# Covering an exposed sheet on Csy2

A β-sheet with an open edge poses two chemical problems: its backbone needs hydrogen-bond partners, and its nonpolar face needs side chains shaped to cover it. Here a 69-residue minibinder meets such a site on the type I-F CRISPR-associated protein Csy2 from Pseudomonadota. All structures and binding effects below come from computation, not from experiment.

Target sequence: MTCPSNVSFSHFLVIPRVTVTGANAISSPITYGFPSITNFLGMMWALQRKVSSAGLSDVTFHGVGVVCHASRLHAARFWGGSGVGMVNTFSQTRNPLNSRGQVAPIIEEGRINLNVSFVFSVNCPRWSLAPASTVKSDLSIILHTLMTLRAASGTLDQDPSISPVQREPWLLGV

Starting binder: MKILKEAIEYEAESDGSTKRIEFEHNSDGKLRLSVFKDGKLVSARDLETDDEDVEINLIFPFKKFSKIQ

Here is the predicted structure of the unmutated complex.
């Protein structure tokens, strides 16, 4: 259940450099690109549920921040998409009607690949006094749980091009 | 050069202190997350970035200050 809005959170939990493959890029009829931040809020609630089930019931999530390092919009496919929303976008954005006054040569598929870091606001006062090994173990559980989820319908993986040290989750006390 | 990308400020219920959280990008490829209590820096850590600029989007339960580019 959602925590009260006035609950103080104890930490930022930073999960660096996650690739999100095939995320939904359509945020409005005339705007393409980065998925709406509210798509990530659903991911946060799923993460909270699974993390609690994995034994970390004293960790609560209160907000999500997304730092976008890179993005790549998938090329749209006109006939391969077959989705009703994709067809409608195609008909609305044809010559010369896109929002930039340009002819769009390809229908937006509505998918994007992202490289992001997540910044969660969390409450877990126990971490302030816990041994470093306990914190590291808890963060590993959270990270691996996150990798089982989807964000904006995209699949999540750690970025293999970044060193393991640079990908390691960390906390910033608040 | 440092660019303030986002800031959040709120009053903590526990002691009435003013907390401020800043996300600051510098041209050296780091994004600094900083926490201030009553105007004094209490913690900070850098997130490495590859990019000259980054996009930050937040949903937190606090009143949000205006973005500064």
């Amino acid at each position: 259940m959602t925590c009260p809005s006035n609950v103080s959170f104890s930490h930022f939990l930073v999960i660096p450099r996650v690739t999100v493959t095939g995320a939904n890029a359509i945020s409005s009829p005339i705007t393409y690109g980065f998925p709406s931040i509210t798509n990530f809020l659903g991911m946060m609630w799923a993460l909270q549920r699974k993390v609690s089930s994995a034994g970390l019931s004293d960790v609560t999530f209160h907000g999500v921040g997304v730092v976008c390092h890179a993005s790549r919009l998938h090329a749209a496919r006109f006939w391969g998409g077959s989705g009703v929303g994709m067809v409608n976008t195609f008909s609305q954005t044809r010559n010369p009607l896109n929002s930039r006054g340009q002819v769009a040569p390809i229908i937006e598929e509505g998918r994007i690949n992202l490289n992001v870091s997540f910044v969660f606001s969390v409450n877990c006062p126990r971490w302030s006094l816990a041994p470093a090994s306990t914190v590291k173990s808890d963060l590993s559980i959270i990270l691996h749980t996150l990798m089982t989820l989807r964000a904006a319908s995209g699949t999540l993986d750690q970025d293999p091009s970044i060193s393991p040290v640079q990908r390691e989750p960390w906390l910033l006390g608040v | 050069m440092k660019i303030l990308k986002e800031a959040i400020e709120y009053e903590a219920e526990s002691d009435g202190s003013t907390k401020r959280i800043e996300f600051e990008h510098n041209s050296d490829g780091k994004l600094r997350l900083s926490v201030f209590k009553d105007g004094k820096l209490v913690s900070a850590r850098d997130l490495e970035t590859d990019d000259e600029d980054v996009e930050i989007n937040l949903i937190f339960p606090f009143k949000k200050f205006s973005k500064i580019q």

The binder's fifth strand pairs with target V64, V66 and C68, while its other strands lie across the target's sheet. Each variant is built on the best design so far and compared with it.

## 1. T49L/P61Y

Binder loop residues T49 and P61 touch target H69 and H62, respectively. Replacing both is predicted to weaken binding. Y61 meets target L41 instead, L49 makes little contact, and the binder shifts, losing its backbone bond to target C68. The proline may help position its loop.

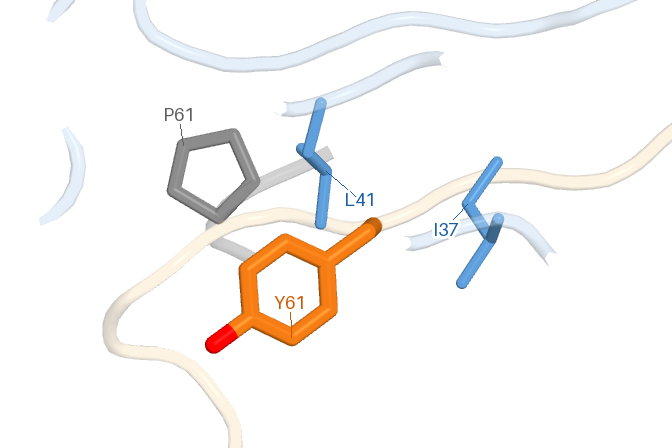
P61Y near target I37 and L41, with the old binder overlaid on the new pose; close-ups show old side chains gray, new ones orange and target residues blue. Here and below, any dashes link polar atoms that lie close in one sampled model; only those that persist from model to model count as bonds in the text.

## 2. N57I/I59N

On the pairing strand, N57 touches target I37, and I59 touches target I37, T38 and L41. The swap is predicted to be neutral. I57 adds target F34 and N59 loses T38, but both backbone bonds survive, which may explain the tolerance.

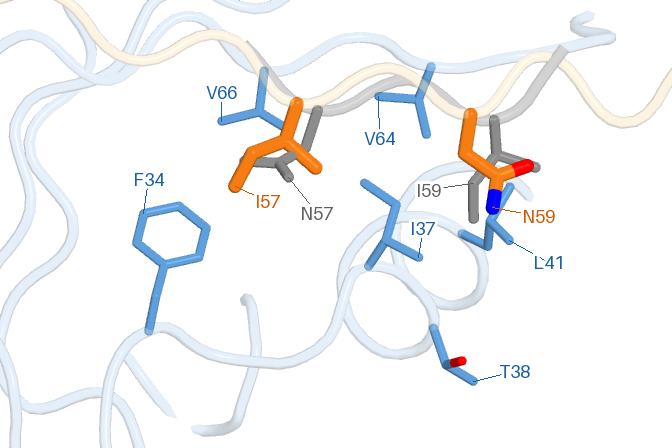
N57I and I59N with target F34, I37, T38 and L41.

## 3. L47N/D50N

L47, on strand four, rests against target P16 and S117; D50 only grazes target R17. Predicted affinity decreases sharply. N47 trades leucine's partners for target W170, while N50 remains peripheral. An amide probably covers this largely nonpolar patch poorly, though the lost charge could also matter.

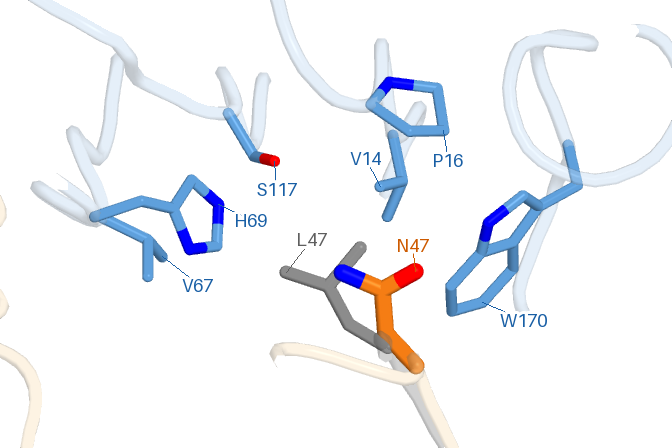
L47N among target P16, S117 and W170.

## 4. L33I/I59A

L33, on strand three, contacts target V119, and I59 sits against the target helix bearing I37. This variant ranks higher and becomes the best design so far. I33 now meets target L172, while A59 retains target I37, L41 and the backbone bond to V64. A methyl group seems sufficient beside the helix, but either substitution could supply the gain.

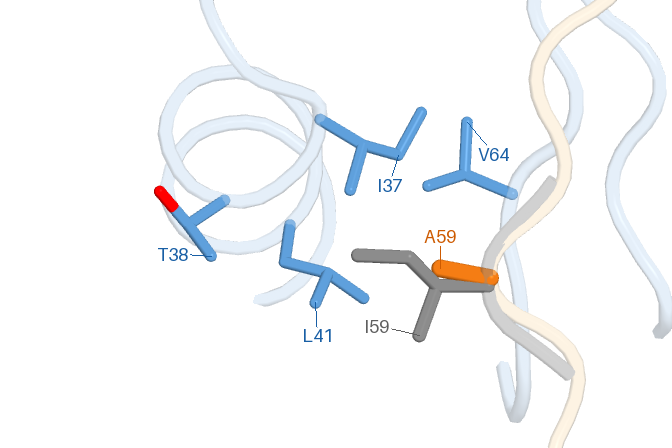
I59A beside target I37, T38, L41 and V64.

## 5. K37R/N57Q

Binder K37 has no steady partner, and N57 now contributes only its backbone bond to target V66. Predicted affinity is essentially unchanged. R37 hydrogen-bonds to the backbone of target V174, and Q57 reaches target F34. Such peripheral contacts may barely repay the cost of ordering flexible side chains.

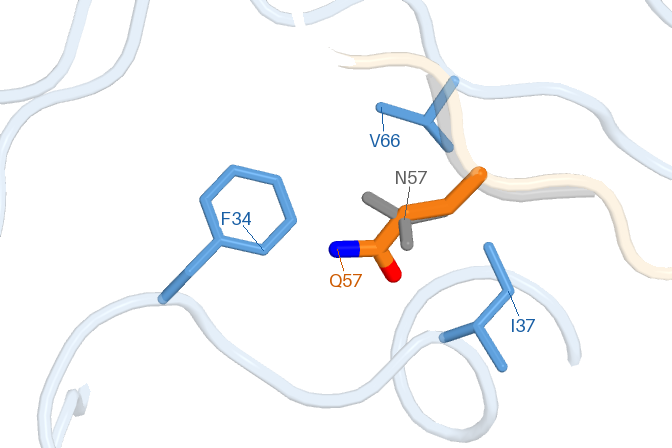
N57Q near target F34, I37 and V66.

## 6. I56W/N57I

I56 lies against target V67, next to N57 and its backbone bond. The pair is predicted to be deleterious. W56 keeps V67, and I57 adds target F34 and I37. Since N57I appeared in a neutral variant, suspicion falls on the bulky tryptophan.

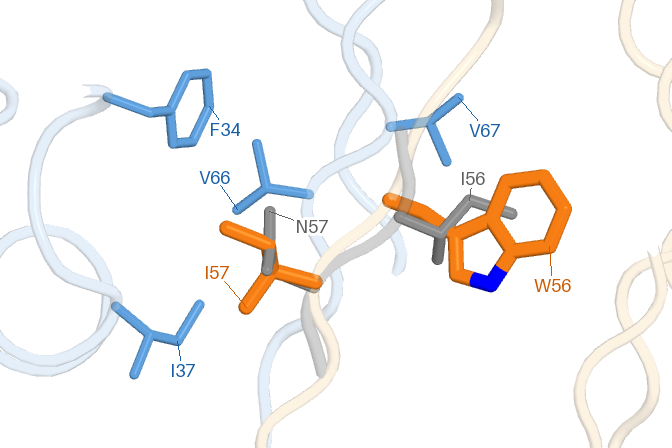
I56W and N57I with target F34, I37, V66 and V67.

## 7. K19W/I56T

K19, on strand two, touches target V174, and I56 covers target V67. This variant ranks lower. W19 gives up V174 and only brushes target F9. T56 still reaches V67, but its hydroxyl probably suits valine less well than hydrocarbon does. Either change could be responsible.

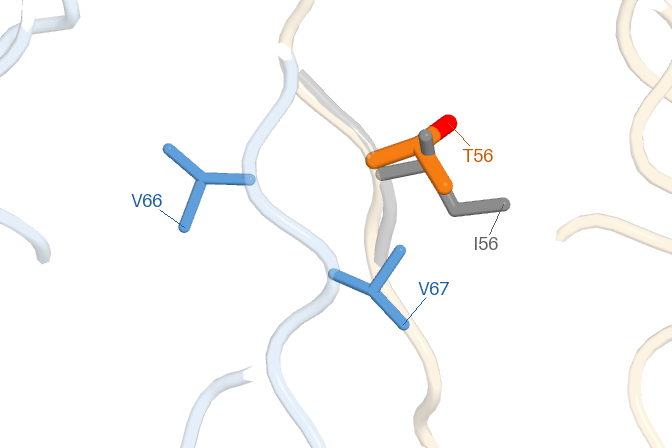
I56T beside target V66 and V67.

## 8. R45Y/N57D

R45, on strand four, lies against target W170, while N57 pairs with target V66. The predicted effect is neutral. Y45 spreads across target V14, W170 and L172, and D57 keeps the backbone bond and touches target I37. Broader coverage brings no net gain, unless the new negative charge masks one.

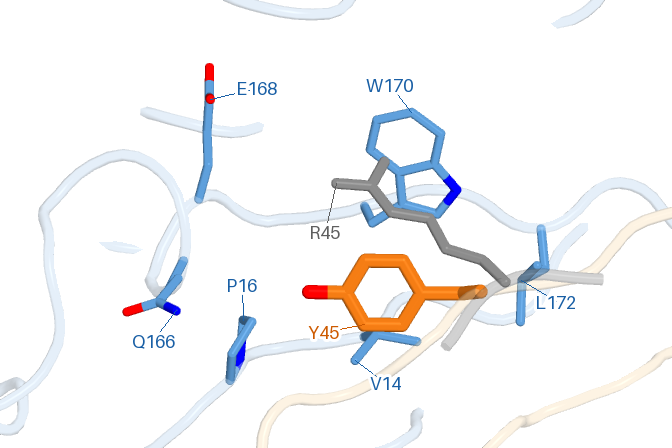
R45Y near target V14, W170 and L172.

## 9. L47V/F60L

L47 contacts target P16, H69 and S117; F60, just past the pairing strand, nestles among target F12, G63, V64, V119 and S121. Shrinking both is predicted to weaken binding greatly. V47 meets target R17 and W170 instead, and L60 retains only G63. Both seem too small for their sites, though their costs cannot be separated.

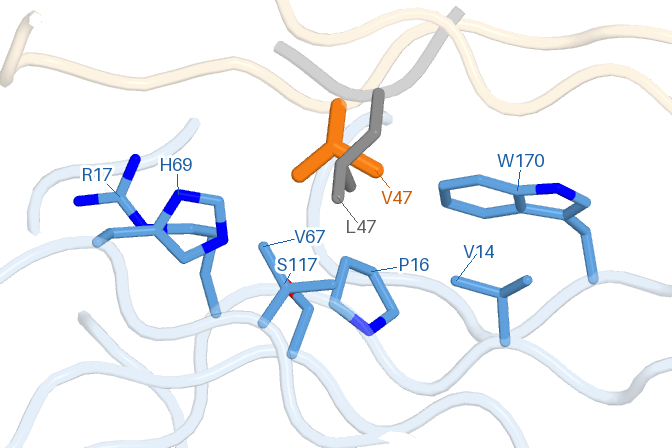
L47V amid target P16, R17, H69, S117 and W170.

## 10. I21L/H25L

On strand two, I21 touches target F12, and H25 has no lasting target contact. Predicted affinity increases, making this the best design so far. L21 keeps F12 and L25 stays off the interface, while binder F23 gains target V67 and binder L47 gains target W170. The benefit may come indirectly, through a better-settled sheet.

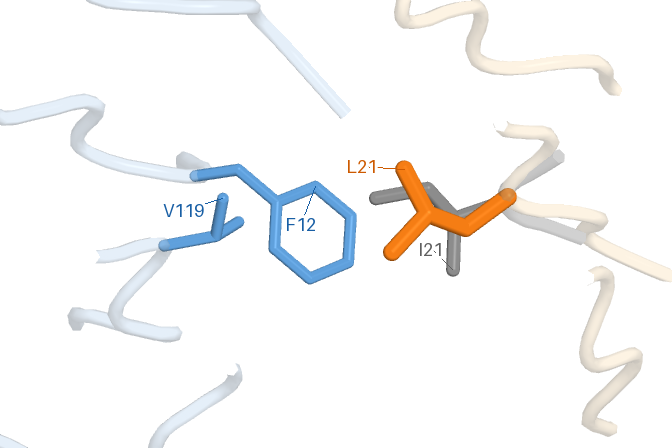
I21L with target F12 and V119.

## 11. F23I/L58F

F23, on strand two, spans target V67 and V119; L58 skims target V64 and G65. The variant ranks lower. I23 loses V119, and F58 presses against G65. Reduced coverage or crowding at the paired strands could explain it.

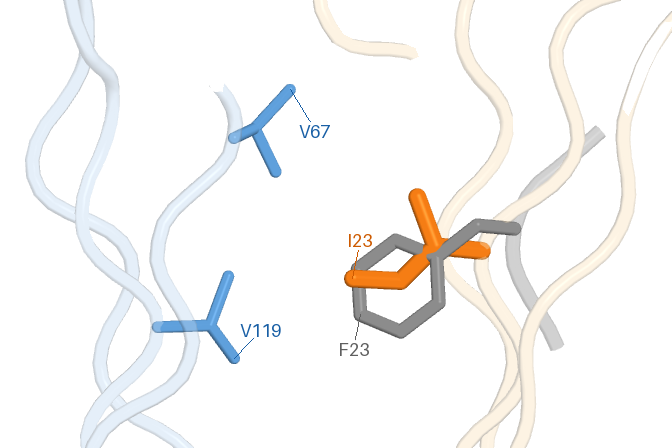
F23I facing target V67 and V119.

## 12. A44E/L58F

A44 scarcely reaches target L172, and L58 is similarly light on target V64 and G65. These substitutions are predicted to be deleterious. E44 remains marginal, and F58 again contacts G65. Two lower-ranking variants share this ring, suggesting a poor fit, though it is never tested alone.

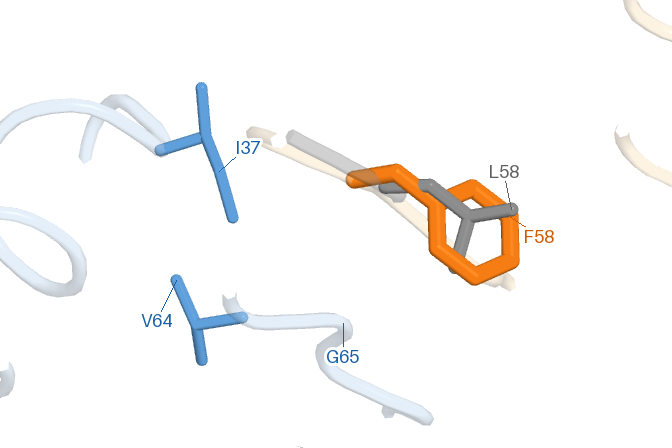
L58F near target I37, V64 and G65.

## 13. L21A/E55N

L21 touches target F12, and E55 forms a backbone bond with target C68. Predicted affinity decreases. Both contacts persist, but the two gained in variant 10 disappear. Alanine may be too small to support that arrangement, although removing the glutamate's charge could contribute.

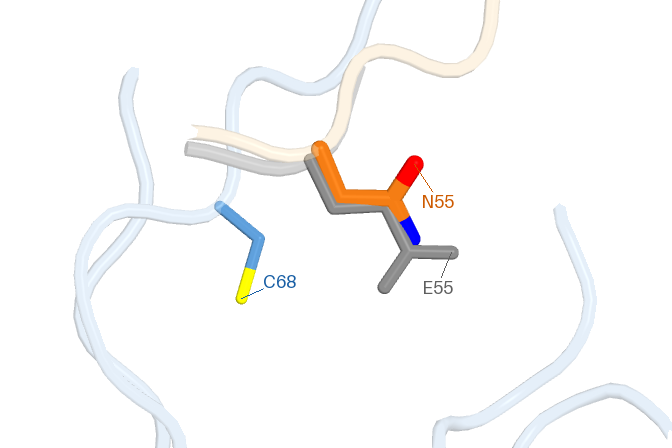
E55N beside target C68.

## 14. V35K/R45K

V35, on strand three, contacts target F12 and L172, while R45 covers target W170. Two lysines here are predicted to weaken binding. K45 keeps W170. K35 leaves L172, reaches target V174 and hydrogen-bonds to target G173, whose bond with binder S43 is lost. Exchanging one hydrogen bond for another probably cannot offset putting charge on a greasy patch.

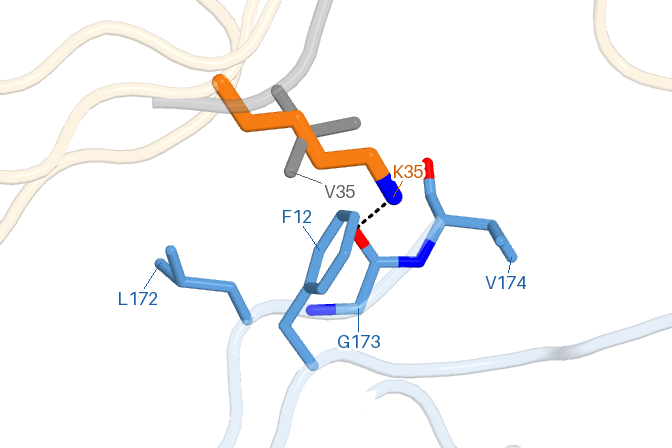
V35K with target F12, L172, G173 and V174.

## 15. L31P/R45Y

L31, on strand three, touches target V67, and R45 touches target W170. This variant ranks far lower, and no reliable bound arrangement emerges. R45Y was tolerated in variant 8, so proline is the likelier cause: lacking a backbone NH, it can disrupt a strand.

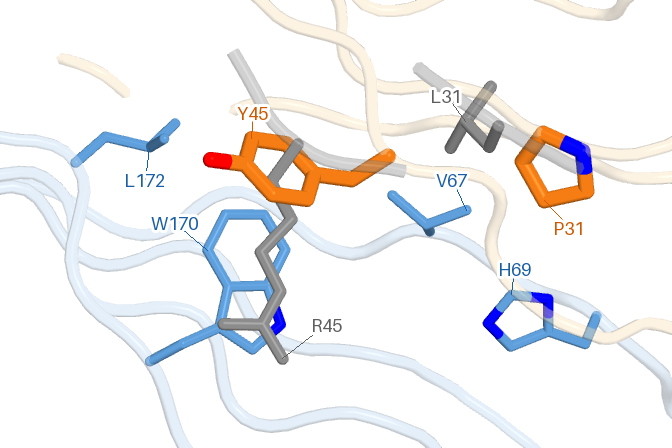
L31P and R45Y with target V67, H69, W170 and L172.

## What Csy2 wants from a binder

The best design overall is variant 10, which carries I21L, H25L, L33I and I59A and is predicted to bind more strongly than the start.

Final binder: MKILKEAIEYEAESDGSTKRLEFELNSDGKLRISVFKDGKLVSARDLETDDEDVEINLAFPFKKFSKIQ

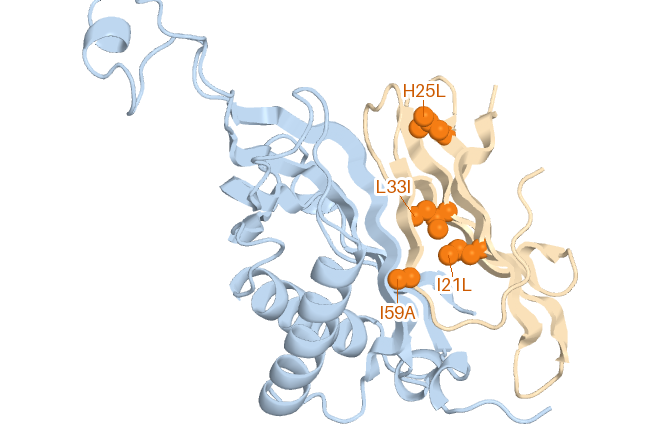
The final complex, with the target pale blue, the binder pale orange and changed side chains as orange spheres.

The predictions favor intact backbone pairing from binder positions 55, 57 and 59 to target C68, V66 and V64. Position 57 accepts varied side chains, and alanine suffices at 59.

Across the sheet, they favor fitted nonpolar residues: binder L21, I33 and V35 over target F12, V14 and L172; binder F23, L31 and I56 around target V67; binder L47 against target P16 and W170; and binder F60 beside target G63. Arginine or tyrosine at 45 can cover target W170.

Because substitutions came in pairs, the cautions are inferences. The predictions argue against shrinking 21, 23, 47 or 60, adding large rings at 56 or 58, placing polar groups at 35, 47 or 56, replacing P61 with tyrosine, and putting proline in strand three.